This site on the target, an ester cyclase, poses an awkward chemical problem: its helical surface is rich in alanines, which offer little to grip, and is bordered by charged side chains that are costly to bury unpaired. The binding descriptions below were all inferred from computed structures, with nothing measured.

Target sequence: MFDKKANIAAQEAFGEAVNTGDLDAFDGLVDPKSVDHDPAPGQQPGPEGYKQFFTEMRTAFPDLHIEVENLVADDDQVAFAYTLTGTHEGPFQGHEATGKSVQVRGLQISRFADGKLTERWGSTDEVGILTQLGVN

Starting minibinder: DEKKERRKERRKELMELLIIALIIRHEYEDEEISEIVDEIREVIRELIQEIRKDDPDSKDIIFFLMQQLRELLKKLIAAVKREKEEEEKQQ

A model of the two together, with the target as the first chain:
């Protein structure tokens, strides 16, 4: 059913897709019916939601990088803490580029079935981003 | 176009290979295997980035990186084989 090692590998591959900007990879990593329980405003379901979100994030922060700090897993879920970094070079939440760099924490829980992401909970410290950009 | 689809397919194959390598890393918990997989991850990351960049110089860089990937895959296969044989001796 679920292979803990395969789920960890799939989550690591999700991170590589984000860090390289190869967002087409979400088609193989995310179930089409996946549910995000903490969606960005207007986020579509499934892989398209993550493609749109990370396209917008990488437009704002072309050097966006996610570094996993800690990870735990059970039979079907992977939970991890990460550091998100980037330089603000495009529009972000209605704020034009400031040129400032950000470093914030995030936490996610991903549920997997058959090696694909089916559910996700979590948050990135977006208030921290806005504070570091000096726009809130 | 047809070139854009071929590049997309190549990136997909590299990501699938990465997942397999990462599964092997987690399966064996072996220092040599982990080092080889970490190198494979780095080479695949660079390959994906160069394929997406599609600069005039990317063709040569991709060729070099693909050669490195092939050598790393050979090393991984050999290391897995050695680890399997060692585990069988201890049974």

Every mutation was in the binder, whose first two helices faced the target.

## Variant 1: positions 11 and 23

Aspartate went in place of Arg11, which formed salt bridges with target Asp22 and Asp24, and valine in place of Ile23, which touched target Ala6. With these mutations, binding was predicted to be far poorer. No reliable complex emerged. An acid facing aspartates probably caused repulsion, though the valine may have contributed.

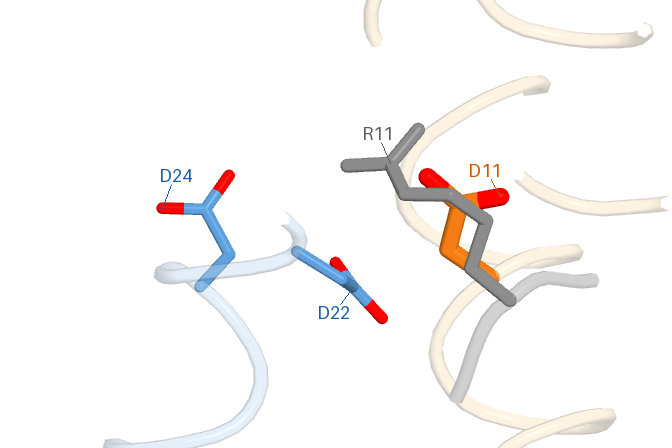
Aspartate in place of Arg11 near target Asp22 and Asp24, with the old side chain gray, the new one orange and target residues blue. Throughout, dashed lines are the polar contacts of just the one model drawn; some don't hold up in repeat predictions, and the text doesn't count them.

## Variant 2: position 18

Phenylalanine went in place of Leu18, which lay against target Glu16. This variant was predicted to bind worse than the start. Its placement was uncertain; perhaps the ring fitted poorly in these surroundings.

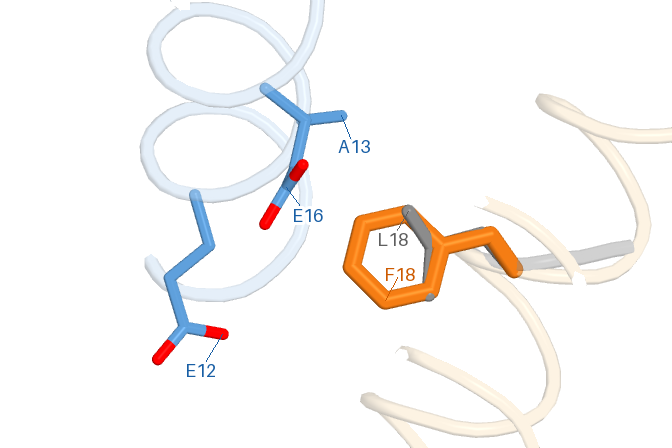
Phenylalanine in place of Leu18, with target Glu12, Ala13 and Glu16.

## Variant 3: positions 15, 18 and 48

Lysine went in place of both Met15, which covered target Ala13, Ala17 and Ala25, and Leu18, beside target Glu16. Leucine went in place of Ile48, which touched target Thr20 and Asp22. Together they greatly weakened the modelled interaction, leaving no dependable pose. Burying charge against alanines is a plausible cause.

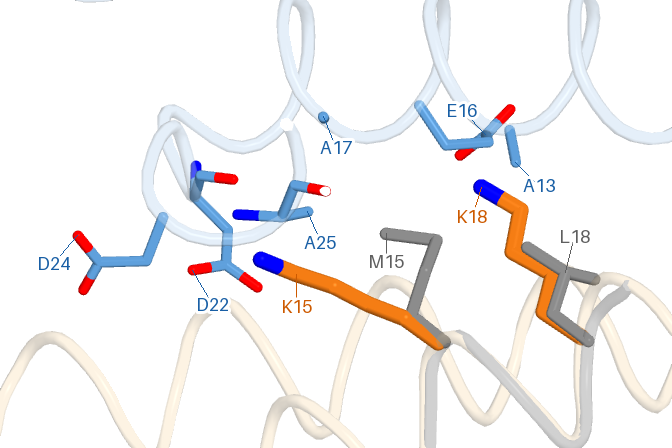
Lysine in place of Met15 and Leu18, overlaid on the earlier pose, with target Ala13, Glu16 and Ala17.

## Variant 4: positions 19, 27 and 41

Phenylalanine went in place of Ile19 and Arg41, which touched target Ala13 and Glu16 respectively, and glutamine in place of Glu27, the salt-bridge partner of target Lys5. Of the two designs, the start was by far the better predicted binder. The variant found no convincing position, possibly through crowding or the lost charge pair.

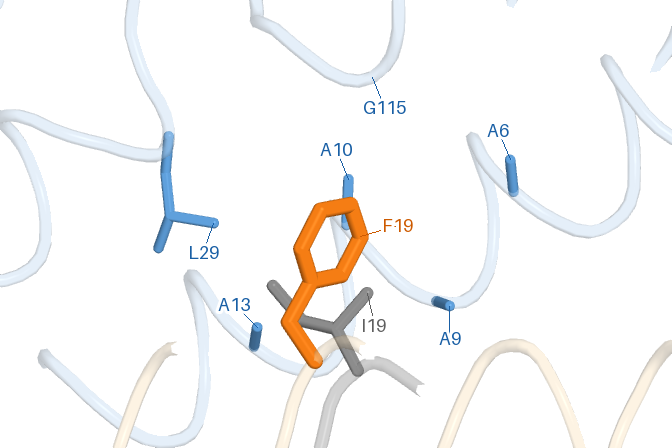
Phenylalanine in place of Ile19, with target Ala10, Ala13 and Leu29.

## Variant 5: positions 19 and 45

Methionine went in place of Ile19, on target Ala13, and histidine in place of Arg45, which paired with target Glu16 and touched Thr20. Predicted affinity moved upward, and both mutations were carried forward.

Met19 reached beyond target Ala13 to Ala10 and Leu29, as a flexible, unbranched chain can. His45 hydrogen-bonded to target Glu16 and lay against Asn19 and Thr20. Either could explain the gain.

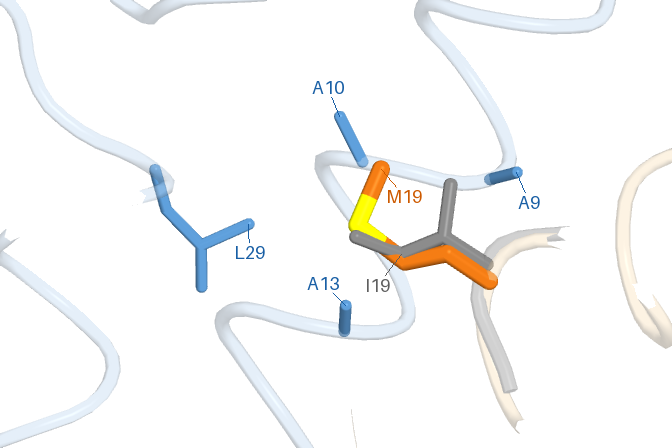
Methionine in place of Ile19, with target Ala10, Ala13 and Leu29.

## Variant 6: positions 19, 26 and 41

Lysine went in place of Met19, on the target's alanines and Leu29, and of Arg41, which now only grazed target Glu16. Tyrosine went in place of His26, which touched target Lys5 and Ile8 and hydrogen-bonded to Glu12. Binding was expected to be comparable to the best design so far, so none was kept.

Lys19 lost target Ala10, Lys41 paired with target Glu12, and Tyr26 preserved the histidine's contacts. Gains and losses may have cancelled.

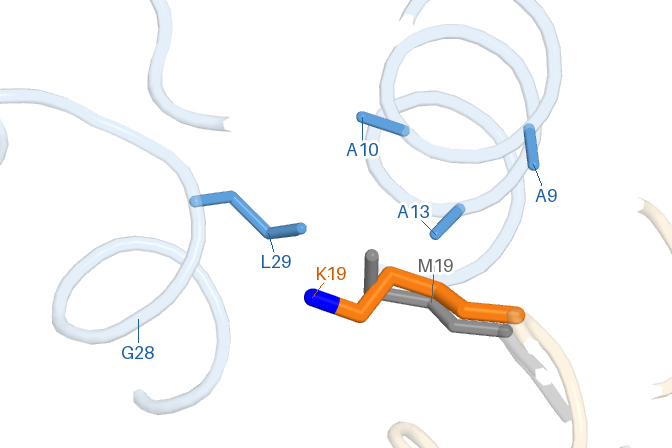
Lysine in place of Met19, with target Ala10, Ala13 and Leu29.

## Variant 7: positions 22, 27 and 41

Isoleucine went in place of Leu22, which touched target Ala9 and Glu12, and of Arg41, near target Glu16. Arginine went in place of Glu27, opposite target Lys5. This variant bound far worse in the prediction and had no trustworthy pose. Setting arginine against lysine is one suspect, but it was not isolated.

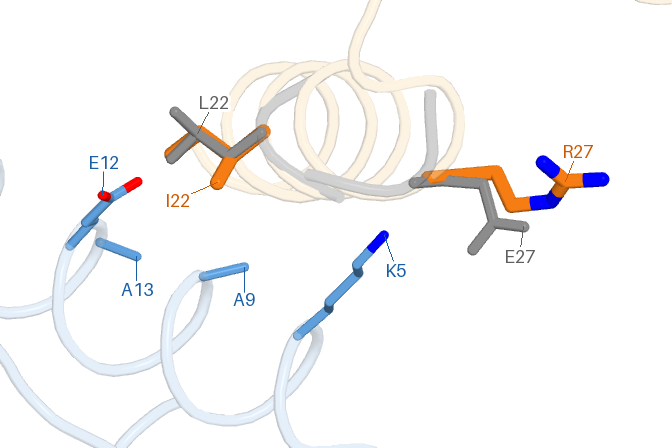
Isoleucine in place of Leu22 and arginine in place of Glu27, with target Lys5, Ala9 and Glu12.

## Variant 8: position 26

Tyrosine went in place of His26 alone, facing target Lys5, Ile8 and Glu12. It strengthened the predicted interaction and was kept.

The partners stayed the same, including the hydrogen bond, so the larger ring may simply have covered them better. Binder Glu27 also packed against target Lys5, while binder Met15 left target Ala25. In hindsight, the two lysines in variant 6 probably offset this benefit between them.

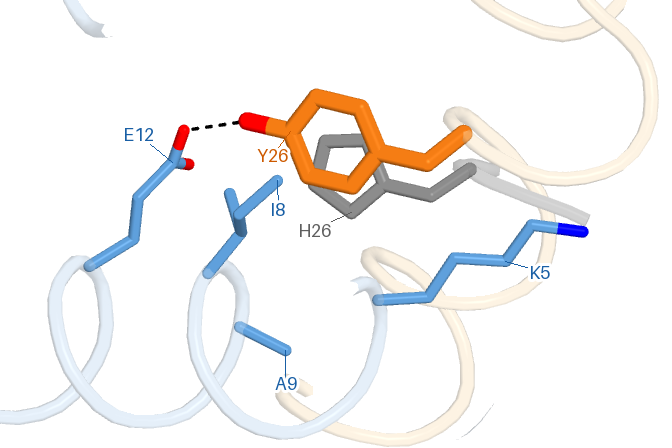
Tyrosine in place of His26, with target Lys5, Ile8 and Glu12.

## Variant 9: positions 19, 26 and 27

Phenylalanine went in place of Met19, on the target's alanine patch; leucine in place of Tyr26, hydrogen-bonded to target Glu12; and arginine in place of Glu27, paired with target Lys5. The best design so far remained much the stronger predicted binder. The variant lacked a credible pose, and added bulk, a missing hydroxyl and reversed charge could each have mattered.

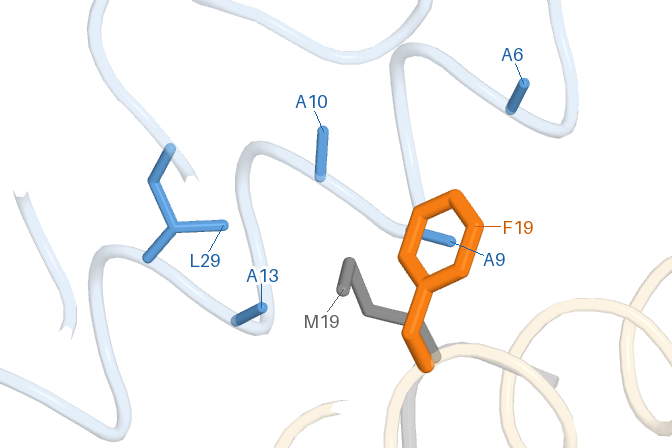
Phenylalanine in place of Met19, with target Ala9, Ala10, Ala13 and Leu29.

## Variant 10: position 52

Asparagine went in place of Arg52, which hydrogen-bonded to the backbone of target Thr20 and Gly21 and rested on Gly21 and Asp22, close to Arg58. Computed affinity dropped sharply.

Asn52 only brushed target Thr20, and binder Gln49 lost that residue. Arginine's reach to the backbone apparently outweighed any repulsion from target Arg58.

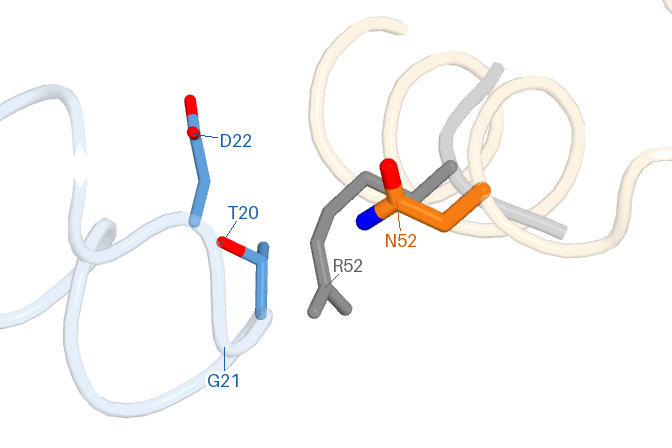
Asparagine in place of Arg52, with target Thr20, Gly21 and Asp22.

## Variant 11: positions 8 and 23

Glutamate went in place of Lys8, beside target Asp24, and threonine in place of Ile23, on target Lys5 and Ala6. Binding was predicted to be much poorer, with no reliable placement. Acid facing acid, reduced nonpolar packing, or both may have been responsible.

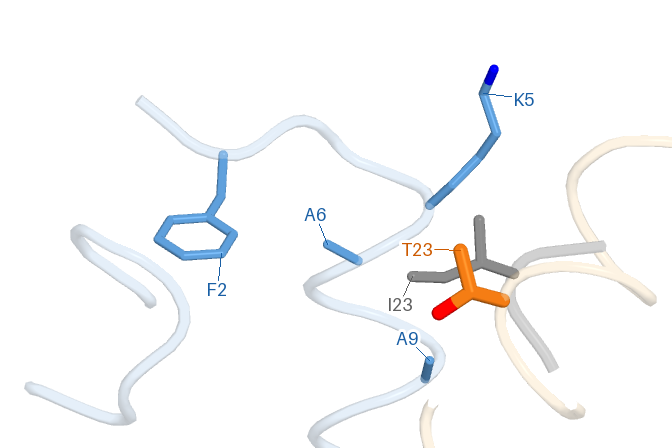
Threonine in place of Ile23, with target Lys5, Ala6 and Ala9.

## Variant 12: positions 22 and 33

Valine went in place of Leu22, on target Ala9 and Glu12, and of Ile33, which had no lasting target contact. This variant was predicted to bind better, and both mutations were retained.

Val22 kept the same partners and Val33 stayed off the interface, so the contacts do not explain the gain.

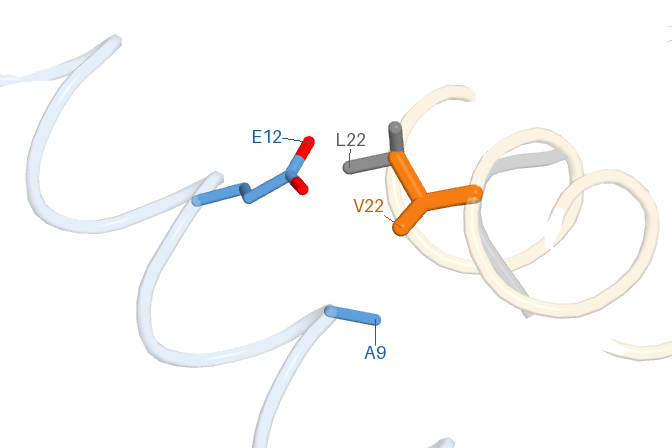
Valine in place of Leu22, with target Ala9 and Glu12.

## Variant 13: positions 11 and 49

Serine went in place of Arg11, the partner of target Asp22 and Asp24, and histidine in place of Gln49, on target Thr20. The pair weakened the modelled interaction.

Ser11 scarcely reached target Asp22, His49 made no steady contact, and binder Lys8 left target Asp24. As in variant 1, losing the salt bridges was a likely contributor.

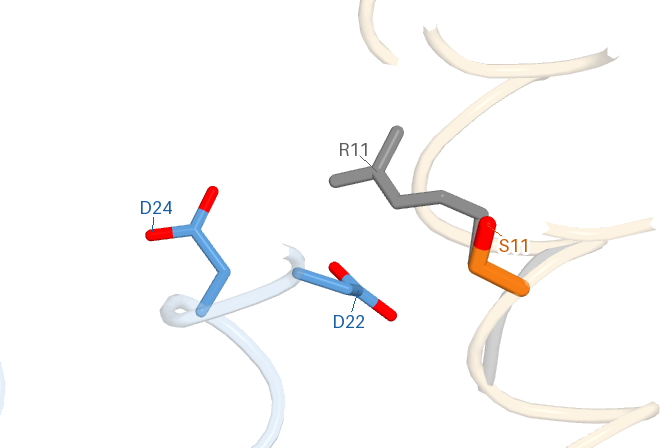
Serine in place of Arg11, with target Asp22 and Asp24.

## Variant 14: position 28

Phenylalanine went in place of Tyr28, which had no regular target contact. Neither this variant nor the best design so far was the better predicted binder, and the tyrosine stayed. Phe28 also missed the target, presumably why the hydroxyl mattered little.

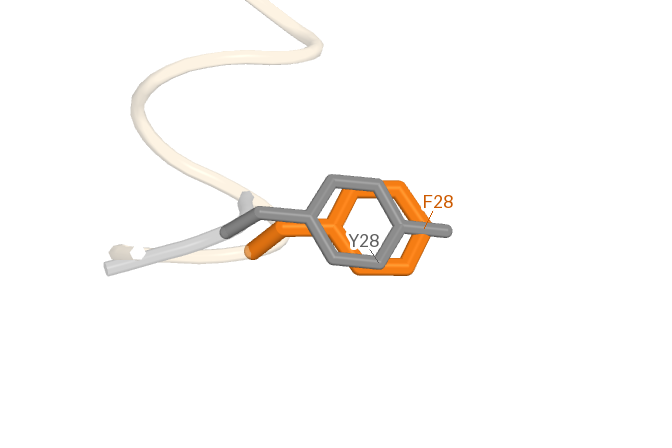
Phenylalanine in place of Tyr28, with no target residue close enough to draw.

## Variant 15: position 77

Lysine went in place of Ile77, on the third helix and away from the target. Predicted affinity hardly moved, and the mutation was dropped. The new charge was probably too remote to matter.

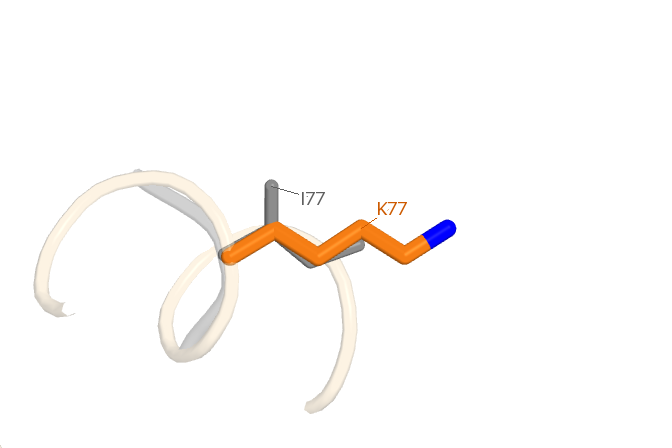
Lysine in place of Ile77, with no target residue near enough to show.

## Variant 16: positions 18, 20 and 49

Phenylalanine went in place of Leu18, on target Glu16; alanine in place of Ile20, off the interface; and leucine in place of Gln49, on target Thr20. Binding was predicted to be better, and all three were kept.

Phe18 spread across target Glu12, Ala13 and Glu16, Leu49 offered target Thr20 a nonpolar partner, and Ala20 made no steady contact. Since Phe18 had fared worse in variant 2, its companions or earlier mutations may have accommodated the ring, or supplied the gain themselves.

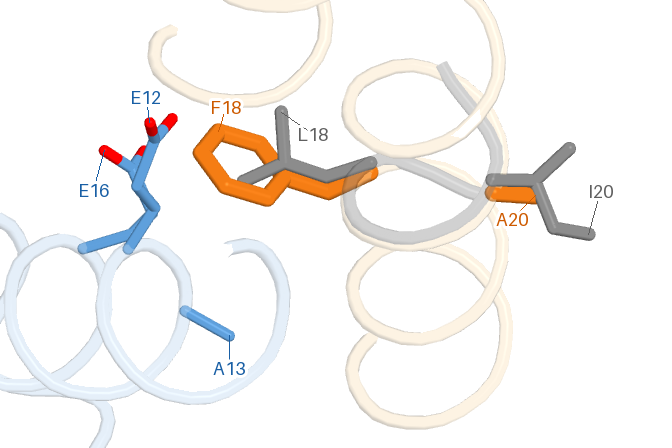
Phenylalanine in place of Leu18 and alanine in place of Ile20, with target Glu12, Ala13 and Glu16.

## What the target wants

Variant 16 was the best overall, with a confidently modelled interface and far better predicted binding than the start.

Final sequence: DEKKERRKERRKELMELFMAAVIIRYEYEDEEVSEIVDEIREVIHELILEIRKDDPDSKDIIFFLMQQLRELLKKLIAAVKREKEEEEKQQ

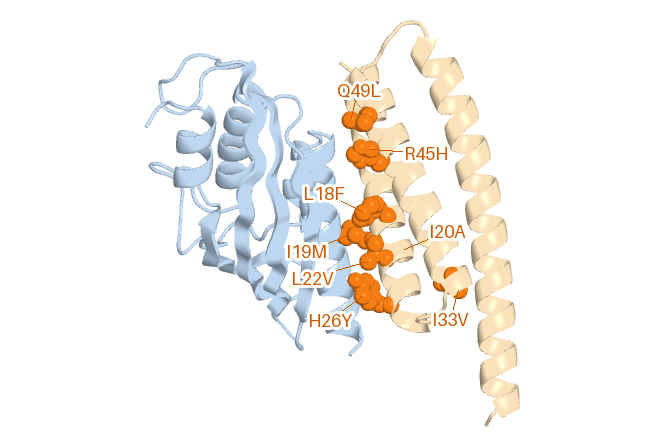
The final complex, with the target pale blue, the binder pale orange and side chains that differ from the start as orange spheres.

The predictions favored a nonpolar strip over the target's alanines, built from binder Met15, Met19, Val22 and Ile23, with Phe18 fitting only in context. Tyr26 suited one end, combining packing with a hydrogen bond to target Glu12. At the other, binder His45 met target Glu16, Ile48 and Leu49 covered target Thr20, and Arg52 reached the target backbone. Around the rim, the models favored complementary charge: binder Lys8 and Arg11 by the target's aspartates, and Glu27 by target Lys5.

The clearest thing to avoid was shortening binder Arg52 to asparagine. Reversed rim charges, lysines at positions 15 and 18, and phenylalanine at 19 also accompanied large predicted losses, but only in combinations, so those warnings are less certain.